User: The target is a TetR family transcriptional regulator from Dyadobacter.

Target sequence: MNATQEKISKRALELFNLKGIEYVGMRELAADLGMRIGNLTYYFPTKDDLVFSISKAYTESNSKIHSDSPVKSLYDFLYKNKLLFENGLKYQCLLLSMVHLMEQNSLIAANYQGNVMQNRMSGLVRDIELLEENKYLKFSCEDDKLLIISSNSLQSRFWLSEAVLTESRSNLARQLTHYLRMKAHLFRPYASKKGIEDINRFVVELTA

Starting binder sequence: LDAAEQSEIAFGAILARLQALLERAVAAGESPRRVKLIRRAIKGHIFYSDRILRWARRDKRKYRGEPPKPEDS

This is the structural model for those sequences.
Amino acid sequence: MNATQEKISKRALELFNLKGIEYVGMRELAADLGMRIGNLTYYFPTKDDLVFSISKAYTESNSKIHSDSPVKSLYDFLYKNKLLFENGLKYQCLLLSMVHLMEQNSLIAANYQGNVMQNRMSGLVRDIELLEENKYLKFSCEDDKLLIISSNSLQSRFWLSEAVLTESRSNLARQLTHYLRMKAHLFRPYASKKGIEDINRFVVELTA
Amino acid sequence: LDAAEQSEIAFGAILARLQALLERAVAAGESPRRVKLIRRAIKGHIFYSDRILRWARRDKRKYRGEPPKPEDS
């Protein structure tokens, strides 16, 4: 993506997060950027193309976090999840509405065809089994491991929706800390001594 | 109860809570934008919980070995 496309996408993301995707038009965006609509549509022929481009940037940003954050310890895993949660906050307009967007945007829908859930789950499974292999976690049976995988996967999907929808009207950055503490707490029943040490270190650092 | 059954109960409780939140938001005359976001959260929860439960009931070994994927919203 060239520098002009990045400028357009960055501003569009800000407006989408502020107003909602459906409430930001291409003419409005062009005016905000100080460019003619024809110049905007040269790079992004439709709003669906622009939203899809932002969705790709989100998934590419997550892929980079995974690539840059090899998991060897429970602390590494929790810290990677912190980075992923922060990225979700940056792209909140997508995270809050992805299934709706898949229904309304044929480019997003086509991108998700086939194996999206399979790919998401395989990475999580690999991380959890590595933590077990490295003796940060102990599972007495396969059902306990499947339960933590399921719980972790769902929480990663919905923490932001719960935060936005709560009656408290909390600051989302403060809510981020709350949900990361909840995620760390999920692992306590299965954590070894060094696993507990990693959880405690992570939680102390979150609240510092 | 096995892990899939426990997950299904927990996911059902979350859905019920979201549906109750929707009912209260509509009854209170809350903004159309907030009502829309609650409806989208319900739709998303149904979609992802269904897929997680299907995965939990399958042999997960088929999905090992691939690089981690970004979590899509």
């Amino acid at each position: 993506m060239n520098a002009t496309q990045e400028k357009i996408s960055k501003r569009a993301l800000e407006l989408f997060n502020l107003k909602g995707i459906e409430y930001v038009g291409m003419r409005e965006l062009a005016a905000d950027l100080g460019m003619r609509i024809g110049n905007l549509t040269y790079y992004f022929p439709t709003k669906d193309d622009l939203v899809f481009s932002i969705s790709k940037a989100y998934t590419e940003s997550n892929s980079k976090i995974h690539s840059d954050s090899p998991v060897k310890s429970l602390y590494d895993f929790l810290y990677k999840n912190k980075l992923l949660f922060e990225n979700g906050l940056k792209y909140q307009c997508l995270l809050l509405s992805m299934v709706h967007l898949m229904e309304q945007n044929s480019l997003i829908a086509a991108n998700y065809q086939g194996n999206v859930m399979q790919n998401r789950m395989s990475g999580l499974v690999r991380d959890i089994e590595l933590l077990e292999e490295n003796k940060y976690l102990k599972f007495s049976c396969e059902d306990d491991k499947l339960l933590i995988i399921s719980s972790n996967s769902l929480q990663s999907r919905f923490w932001l929706s719960e935060a936005v929808l709560t009656e408290s009207r909390s600051n989302l950055a403060r809510q981020l800390t709350h949900y990361l503490r909840m995620k760390a707490h999920l692992f306590r029943p299965y954590a070894s001594k060094k696993g507990i040490e990693d959880i405690n270190r992570f939680v102390v650092e979150l609240t510092a | 109860l096995d892990a899939a059954e426990q997950s299904e109960i927990a996911f059902g409780a979350i859905l019920a809570r979201l549906q109750a939140l929707l009912e209260r938001a509509v009854a209170a005359g809350e903004s159309p934008r907030r009502v829309k976001l609650i409806r989208r959260a319900i739709k998303g929860h149904i979609f992802y919980s269904d897929r997680i439960l299907r995965w939990a009931r399958r042999d997960k070994r088929k999905y090992r070995g691939e690089p981690p994927k970004p979590e899509d919203s």

Model: All structures and outcomes here are computed predictions, untested by experiment.

User: What happens when the binder takes two mutations, Ala3 to Leu and Tyr63 to Gln?

Model: The predicted effect is strongly negative, and the parent sequence stays. Ala3, in the binder's first helix, sits against the target's Asp143, Leu146 and Leu147, while Tyr63, in the binder's second helix, has no lasting contact. The mutant cannot be placed reliably on the target. Leucine may crowd a space that suits alanine, but the two mutations' effects cannot be separated.

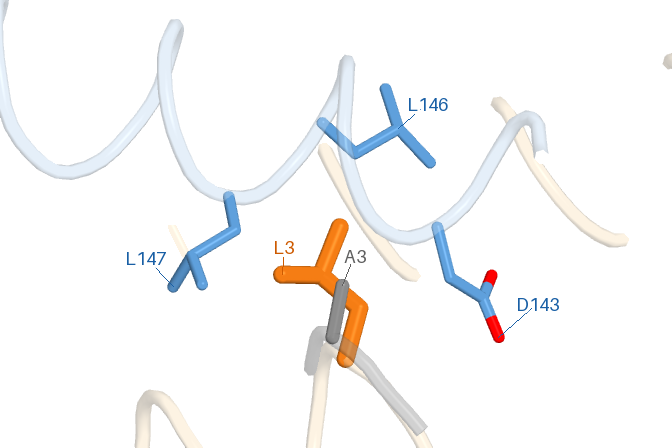
Ala3 to Leu near Asp143, Leu146 and Leu147, with the old side chain gray, the new one orange and these target residues blue. In every panel, a dashed line is a polar contact in that particular model; the discussion ignores those that don't recur across predictions.

User: What about Arg40 to Ser?

Model: This mutant is a far poorer predicted binder and is dropped. From the second helix, Arg40 forms a salt bridge with the target's Glu22 and lies against Ser97 and His100, hydrogen bonding to both. With serine, no dependable binding arrangement emerges, probably because a short, neutral side chain cannot span those partners.

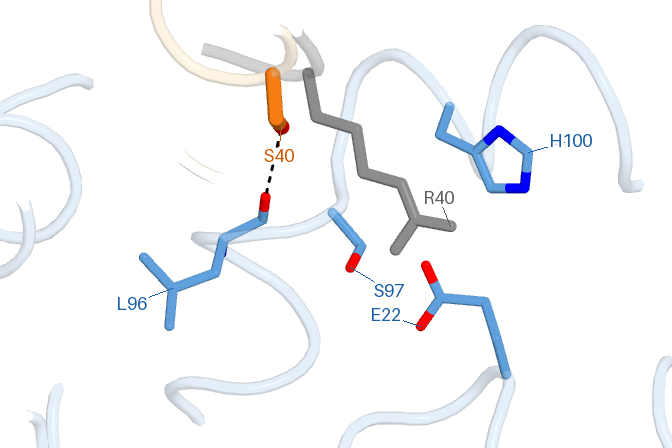
Arg40 to Ser, with target residues Glu22, Leu96, Ser97 and His100.

User: How does Gly44 to Asn fare?

Model: It has a large positive predicted effect, and the mutant becomes the parent sequence. Gly44, in the second helix, only grazes the target's Val99 and Phe158. Asparagine hydrogen bonds to the target's Ser161 and to the backbone of Leu95, Leu96 and Val99. Its amide can both donate and accept hydrogen bonds, and likely satisfies polar groups that glycine leaves unpaired. The binder also shifts, its Arg33 loses a hydrogen bond to the target's Leu18 backbone, and its Tyr48 leaves the target's Val99.

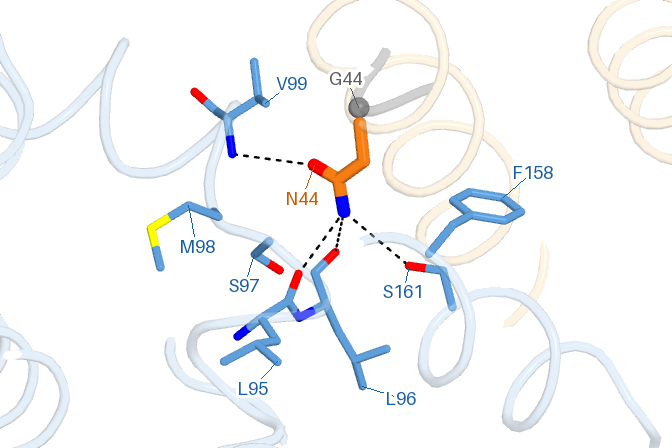
Gly44 to Asn among target residues Leu95 through Val99, Phe158 and Ser161.

User: And Ala41 to Trp?

Model: The result is a much poorer predicted binder, so alanine stays. Ala41 tucks its methyl group against the target's Phe158 and Leu165, one helical turn from the binder's Asn44. The mutant has no trustworthy placement, which suggests that the bulky indole cannot fit where the second helix approaches the target so closely.

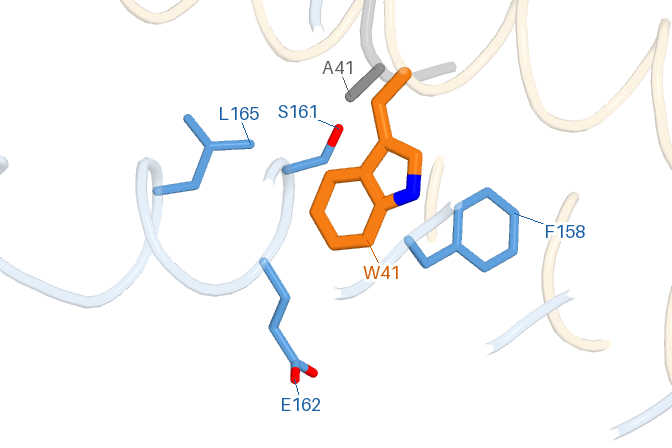
Ala41 to Trp beside the target's Phe158, Ser161, Glu162 and Leu165.

User: What does Arg33 to Gln do?

Model: The predicted effect is neutral, and the parent sequence is kept. Arg33, early in the second helix, hydrogen bonds to the backbone of the target's Lys19 and rests on Tyr23. Glutamine merely brushes Tyr23, so the arginine's contacts appear to contribute little.

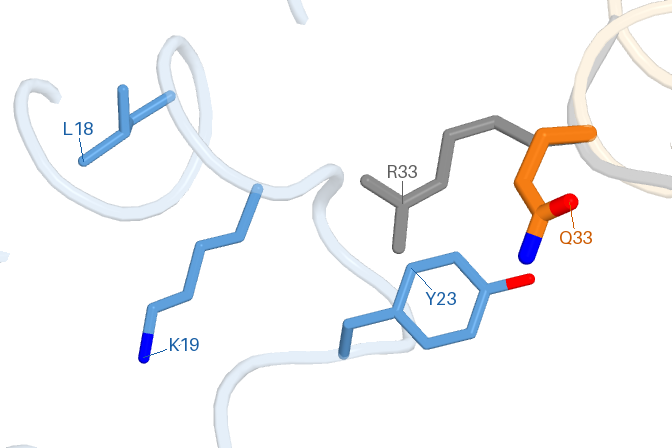
Arg33 to Gln, with target residues Leu18, Lys19 and Tyr23.

User: What about His45 to Phe?

Model: This is a better predicted binder, and it becomes the parent sequence. Both rings reach from the second helix to the target's Leu154 and Phe158. Since the partners are unchanged, the likely reason is chemical: a nonpolar ring suits this hydrophobic patch better than histidine, whose nitrogens are costly to bury. Elsewhere, the binder's Ala3 gains a backbone hydrogen bond to the target's Asp143, and binder Phe11 loses touch with target Ser150.

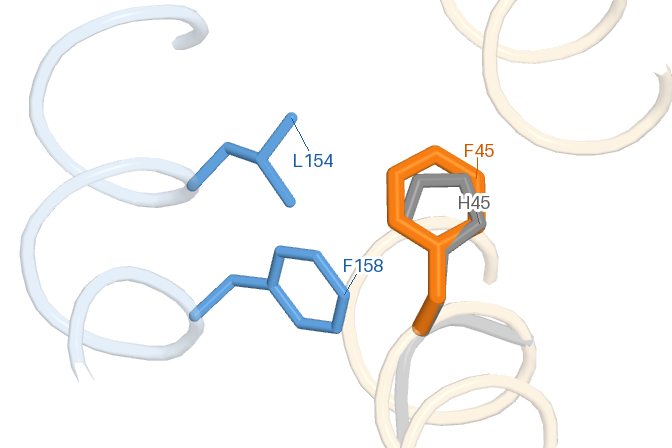
His45 to Phe next to the target's Leu154 and Phe158.

User: How about Arg58 to Phe together with Tyr63 to Phe?

Model: Predicted binding is about the same, and neither mutation is kept. Both lie late in the second helix. Arg58 skims the target's Gln118, whereas Phe58 finds no consistent partner. Phe63 settles against the target's Glu142 and Leu146, which tyrosine does not, yet the added contact brings the pair no net benefit.

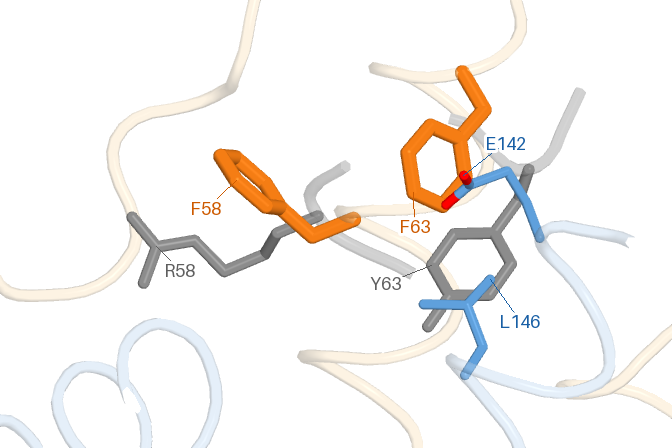
Arg58 to Phe and Tyr63 to Phe, with the old binder overlaid on the new pose and target residues Glu142 and Leu146 shown.

User: What follows from Ile14 to Val with Ala41 to Lys?

Model: The predicted effect is large and negative, so both are discarded. Ile14, in the first helix, hardly reaches the target's Leu154, and valine makes no steady contact. Lys41 lies along the target's Leu96, Ser161 and Leu165 and hydrogen bonds to the Leu96 backbone, but gives up alanine's contact with Phe158. Although binder Asn44 now presses on target Val99, the binder's Ala3, Lys36 and Arg40 lose hydrogen bonds to the target's Asp143, Tyr23 and Ser97, respectively. A long, charged residue in a tight space is a plausible cause, in keeping with the tryptophan result, though Val14 may contribute.

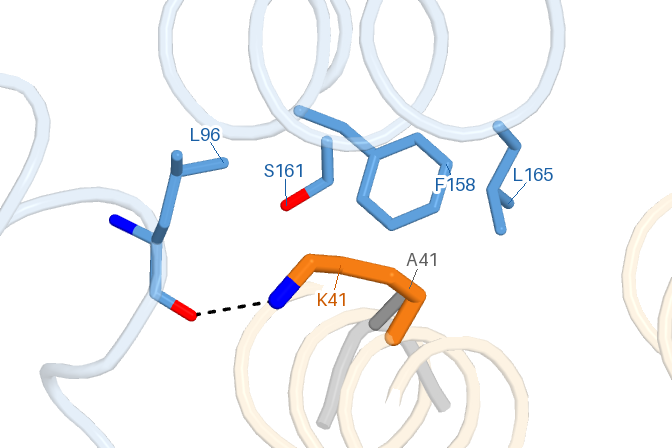
Ala41 to Lys among target residues Leu96, Phe158, Ser161 and Leu165.

User: And Ser7 to Leu with Arg51 to Glu?

Model: Together they have a positive predicted effect, and both enter the parent sequence. In the first helix, Leu7 packs against the target's Leu147 and Ser150, which serine scarcely reaches. In the second, Glu51 keeps arginine's contact with the target's Met117, adds packing and a hydrogen bond with Tyr112, and forms a salt bridge with Arg157. The binder's Arg34 and Phe47 also gain contacts, while its Ala3 loses the backbone hydrogen bond and its Leu18 leaves target Phe158. Fuller packing at position 7, charge reversal near the target's Arg157, or both could explain the gain.

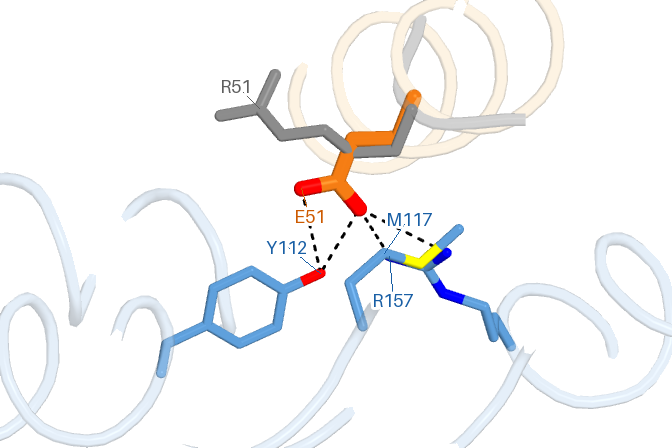
Arg51 to Glu, with target residues Tyr112, Met117 and Arg157.

User: What does Lys60 to Val do?

Model: The prediction is essentially unchanged, and lysine stays. In the current parent sequence this second-helix position has no stable contact with the target, and valine makes none either.

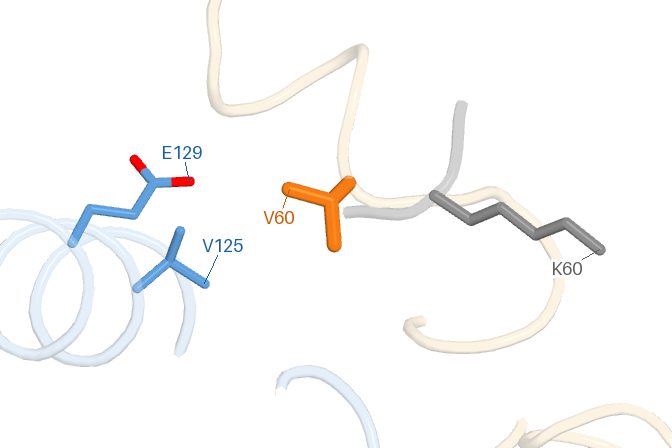
Lys60 to Val, with the old binder superimposed on the new pose and the target's Val125 and Glu129 shown.

User: How do Lys43 to Leu and Ile52 to Thr fare together?

Model: The mutant is neither a better nor a poorer predicted binder and is not carried forward. Both sites are in the second helix. Leu43 keeps lysine's contact with the target's Val99 but loses the salt bridge to Glu103. Ile52 covers the target's Ser150, Ser153 and Leu154, while the smaller threonine retains only Ser150. Binder Asn44 gains packing against target Val99, and binder Phe45 loses target Leu154. The contacts do not explain why these losses are tolerated.

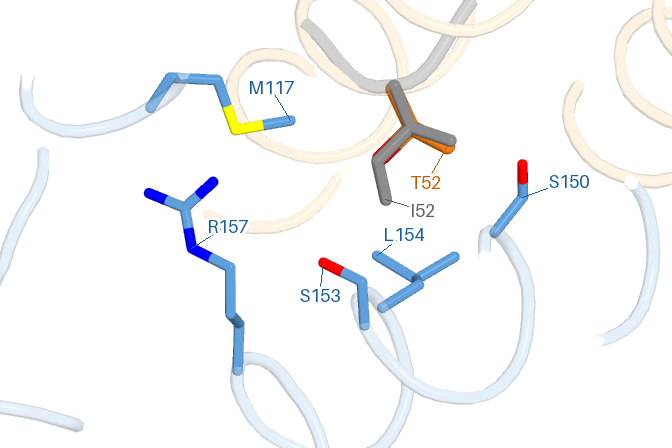
Ile52 to Thr near target residues Met117, Ser150, Ser153, Leu154 and Arg157.

User: And Leu7 to Phe with Phe45 to Thr?

Model: This pair gives a far poorer predicted binder and is rejected. Phe7 keeps leucine's contact with the target's Ser150 but trades Leu147 for Leu154. Thr45 only grazes the target's Phe158, where phenylalanine covers both it and Leu154, and the binder's Arg33, Arg34 and Ala41 also lose contacts. Uncovering that hydrophobic patch is a likely cause, though the larger ring at position 7 may share the blame.

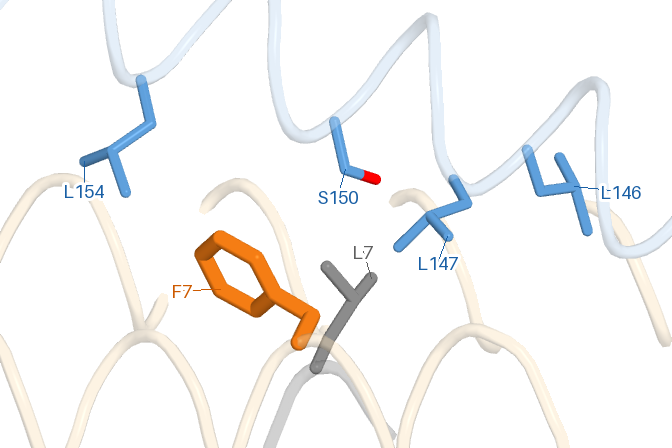
Leu7 to Phe beside target residues Leu146, Leu147, Ser150 and Leu154.

User: What about Trp55 to Gln?

Model: Its predicted effect is neutral, so tryptophan remains. From the second helix, Trp55 spreads across the target's Met121, Val125, Leu146 and Ile149, and glutamine holds only Met121. New contacts may compensate: the binder's Tyr48 and Asp59 meet the target's Tyr112 and Leu146, respectively, and binder Tyr63 hydrogen bonds to target Glu129.

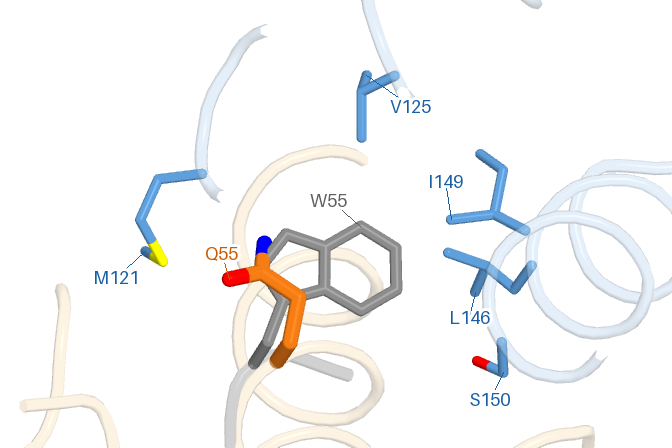
Trp55 to Gln, with target residues Met121, Val125, Leu146, Ile149 and Ser150.

User: How does Glu51 to Ser fare?

Model: Predicted binding holds level, and glutamate stays. Serine loses the hydrogen bond to the target's Tyr112 and the salt bridge to Arg157, only skimming Met117 and Arg157. Those bonds therefore seem dispensable, so the earlier gain may owe more to Leu7, or to removing a positive charge near the target's Arg157.

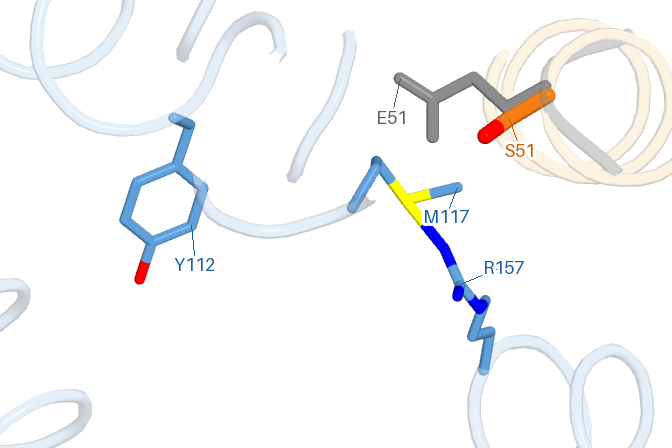
Glu51 to Ser near the target's Tyr112, Met117 and Arg157.

User: What does Leu7 to Tyr do?

Model: The predicted effect is negative, so leucine is kept. Tyrosine still lies against the target's Leu147 and Ser150, and adds hydrogen bonds to Ser151 and the Leu147 backbone. Binder Arg58 gains a hydrogen bond to target Gln118, while binder Leu37 leaves target Val164. These contacts do not clearly explain the decline, though a rigid ring may fit less well than leucine.

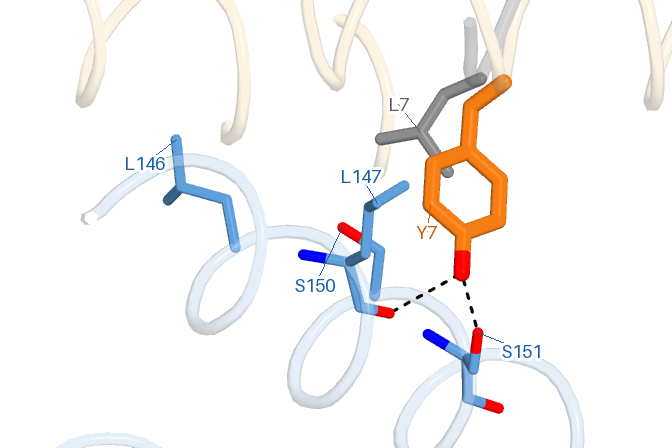
Leu7 to Tyr among target residues Leu146, Leu147, Ser150 and Ser151.

User: Which design ranks best overall?

Model: The one combining Ser7 to Leu, Gly44 to Asn, His45 to Phe and Arg51 to Glu. It is a far better predicted binder than the start, with a confidently modelled interface.

Final binder sequence: LDAAEQLEIAFGAILARLQALLERAVAAGESPRRVKLIRRAIKNFIFYSDEILRWARRDKRKYRGEPPKPEDS

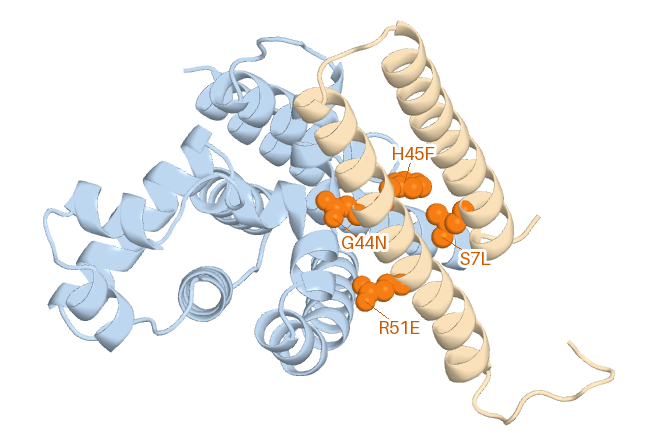
The whole final complex, with the target pale blue, the binder pale orange and side chains that differ from the start as orange spheres.

User: What does this target want from a binder?

Model: The predictions favor an interface centered on the binder's second helix. Arginine at 40 reaches the target's Glu22, Ser97 and His100, asparagine at 44 pairs with the target's backbone and Ser161, and a nonpolar ring at 45 covers the target's Leu154 and Phe158. Position 41 seems best kept small, and position 7, in the first helix, prefers leucine to tyrosine. Positions 33, 51, 55 and 60 tolerate single mutations, while 43 with 52, and 58 with 63, tolerate paired ones. The predictions argue against shortening Arg40, leaving glycine at 44 or adding bulk at 41, and less certainly against a small polar residue at 45 or phenylalanine at 7.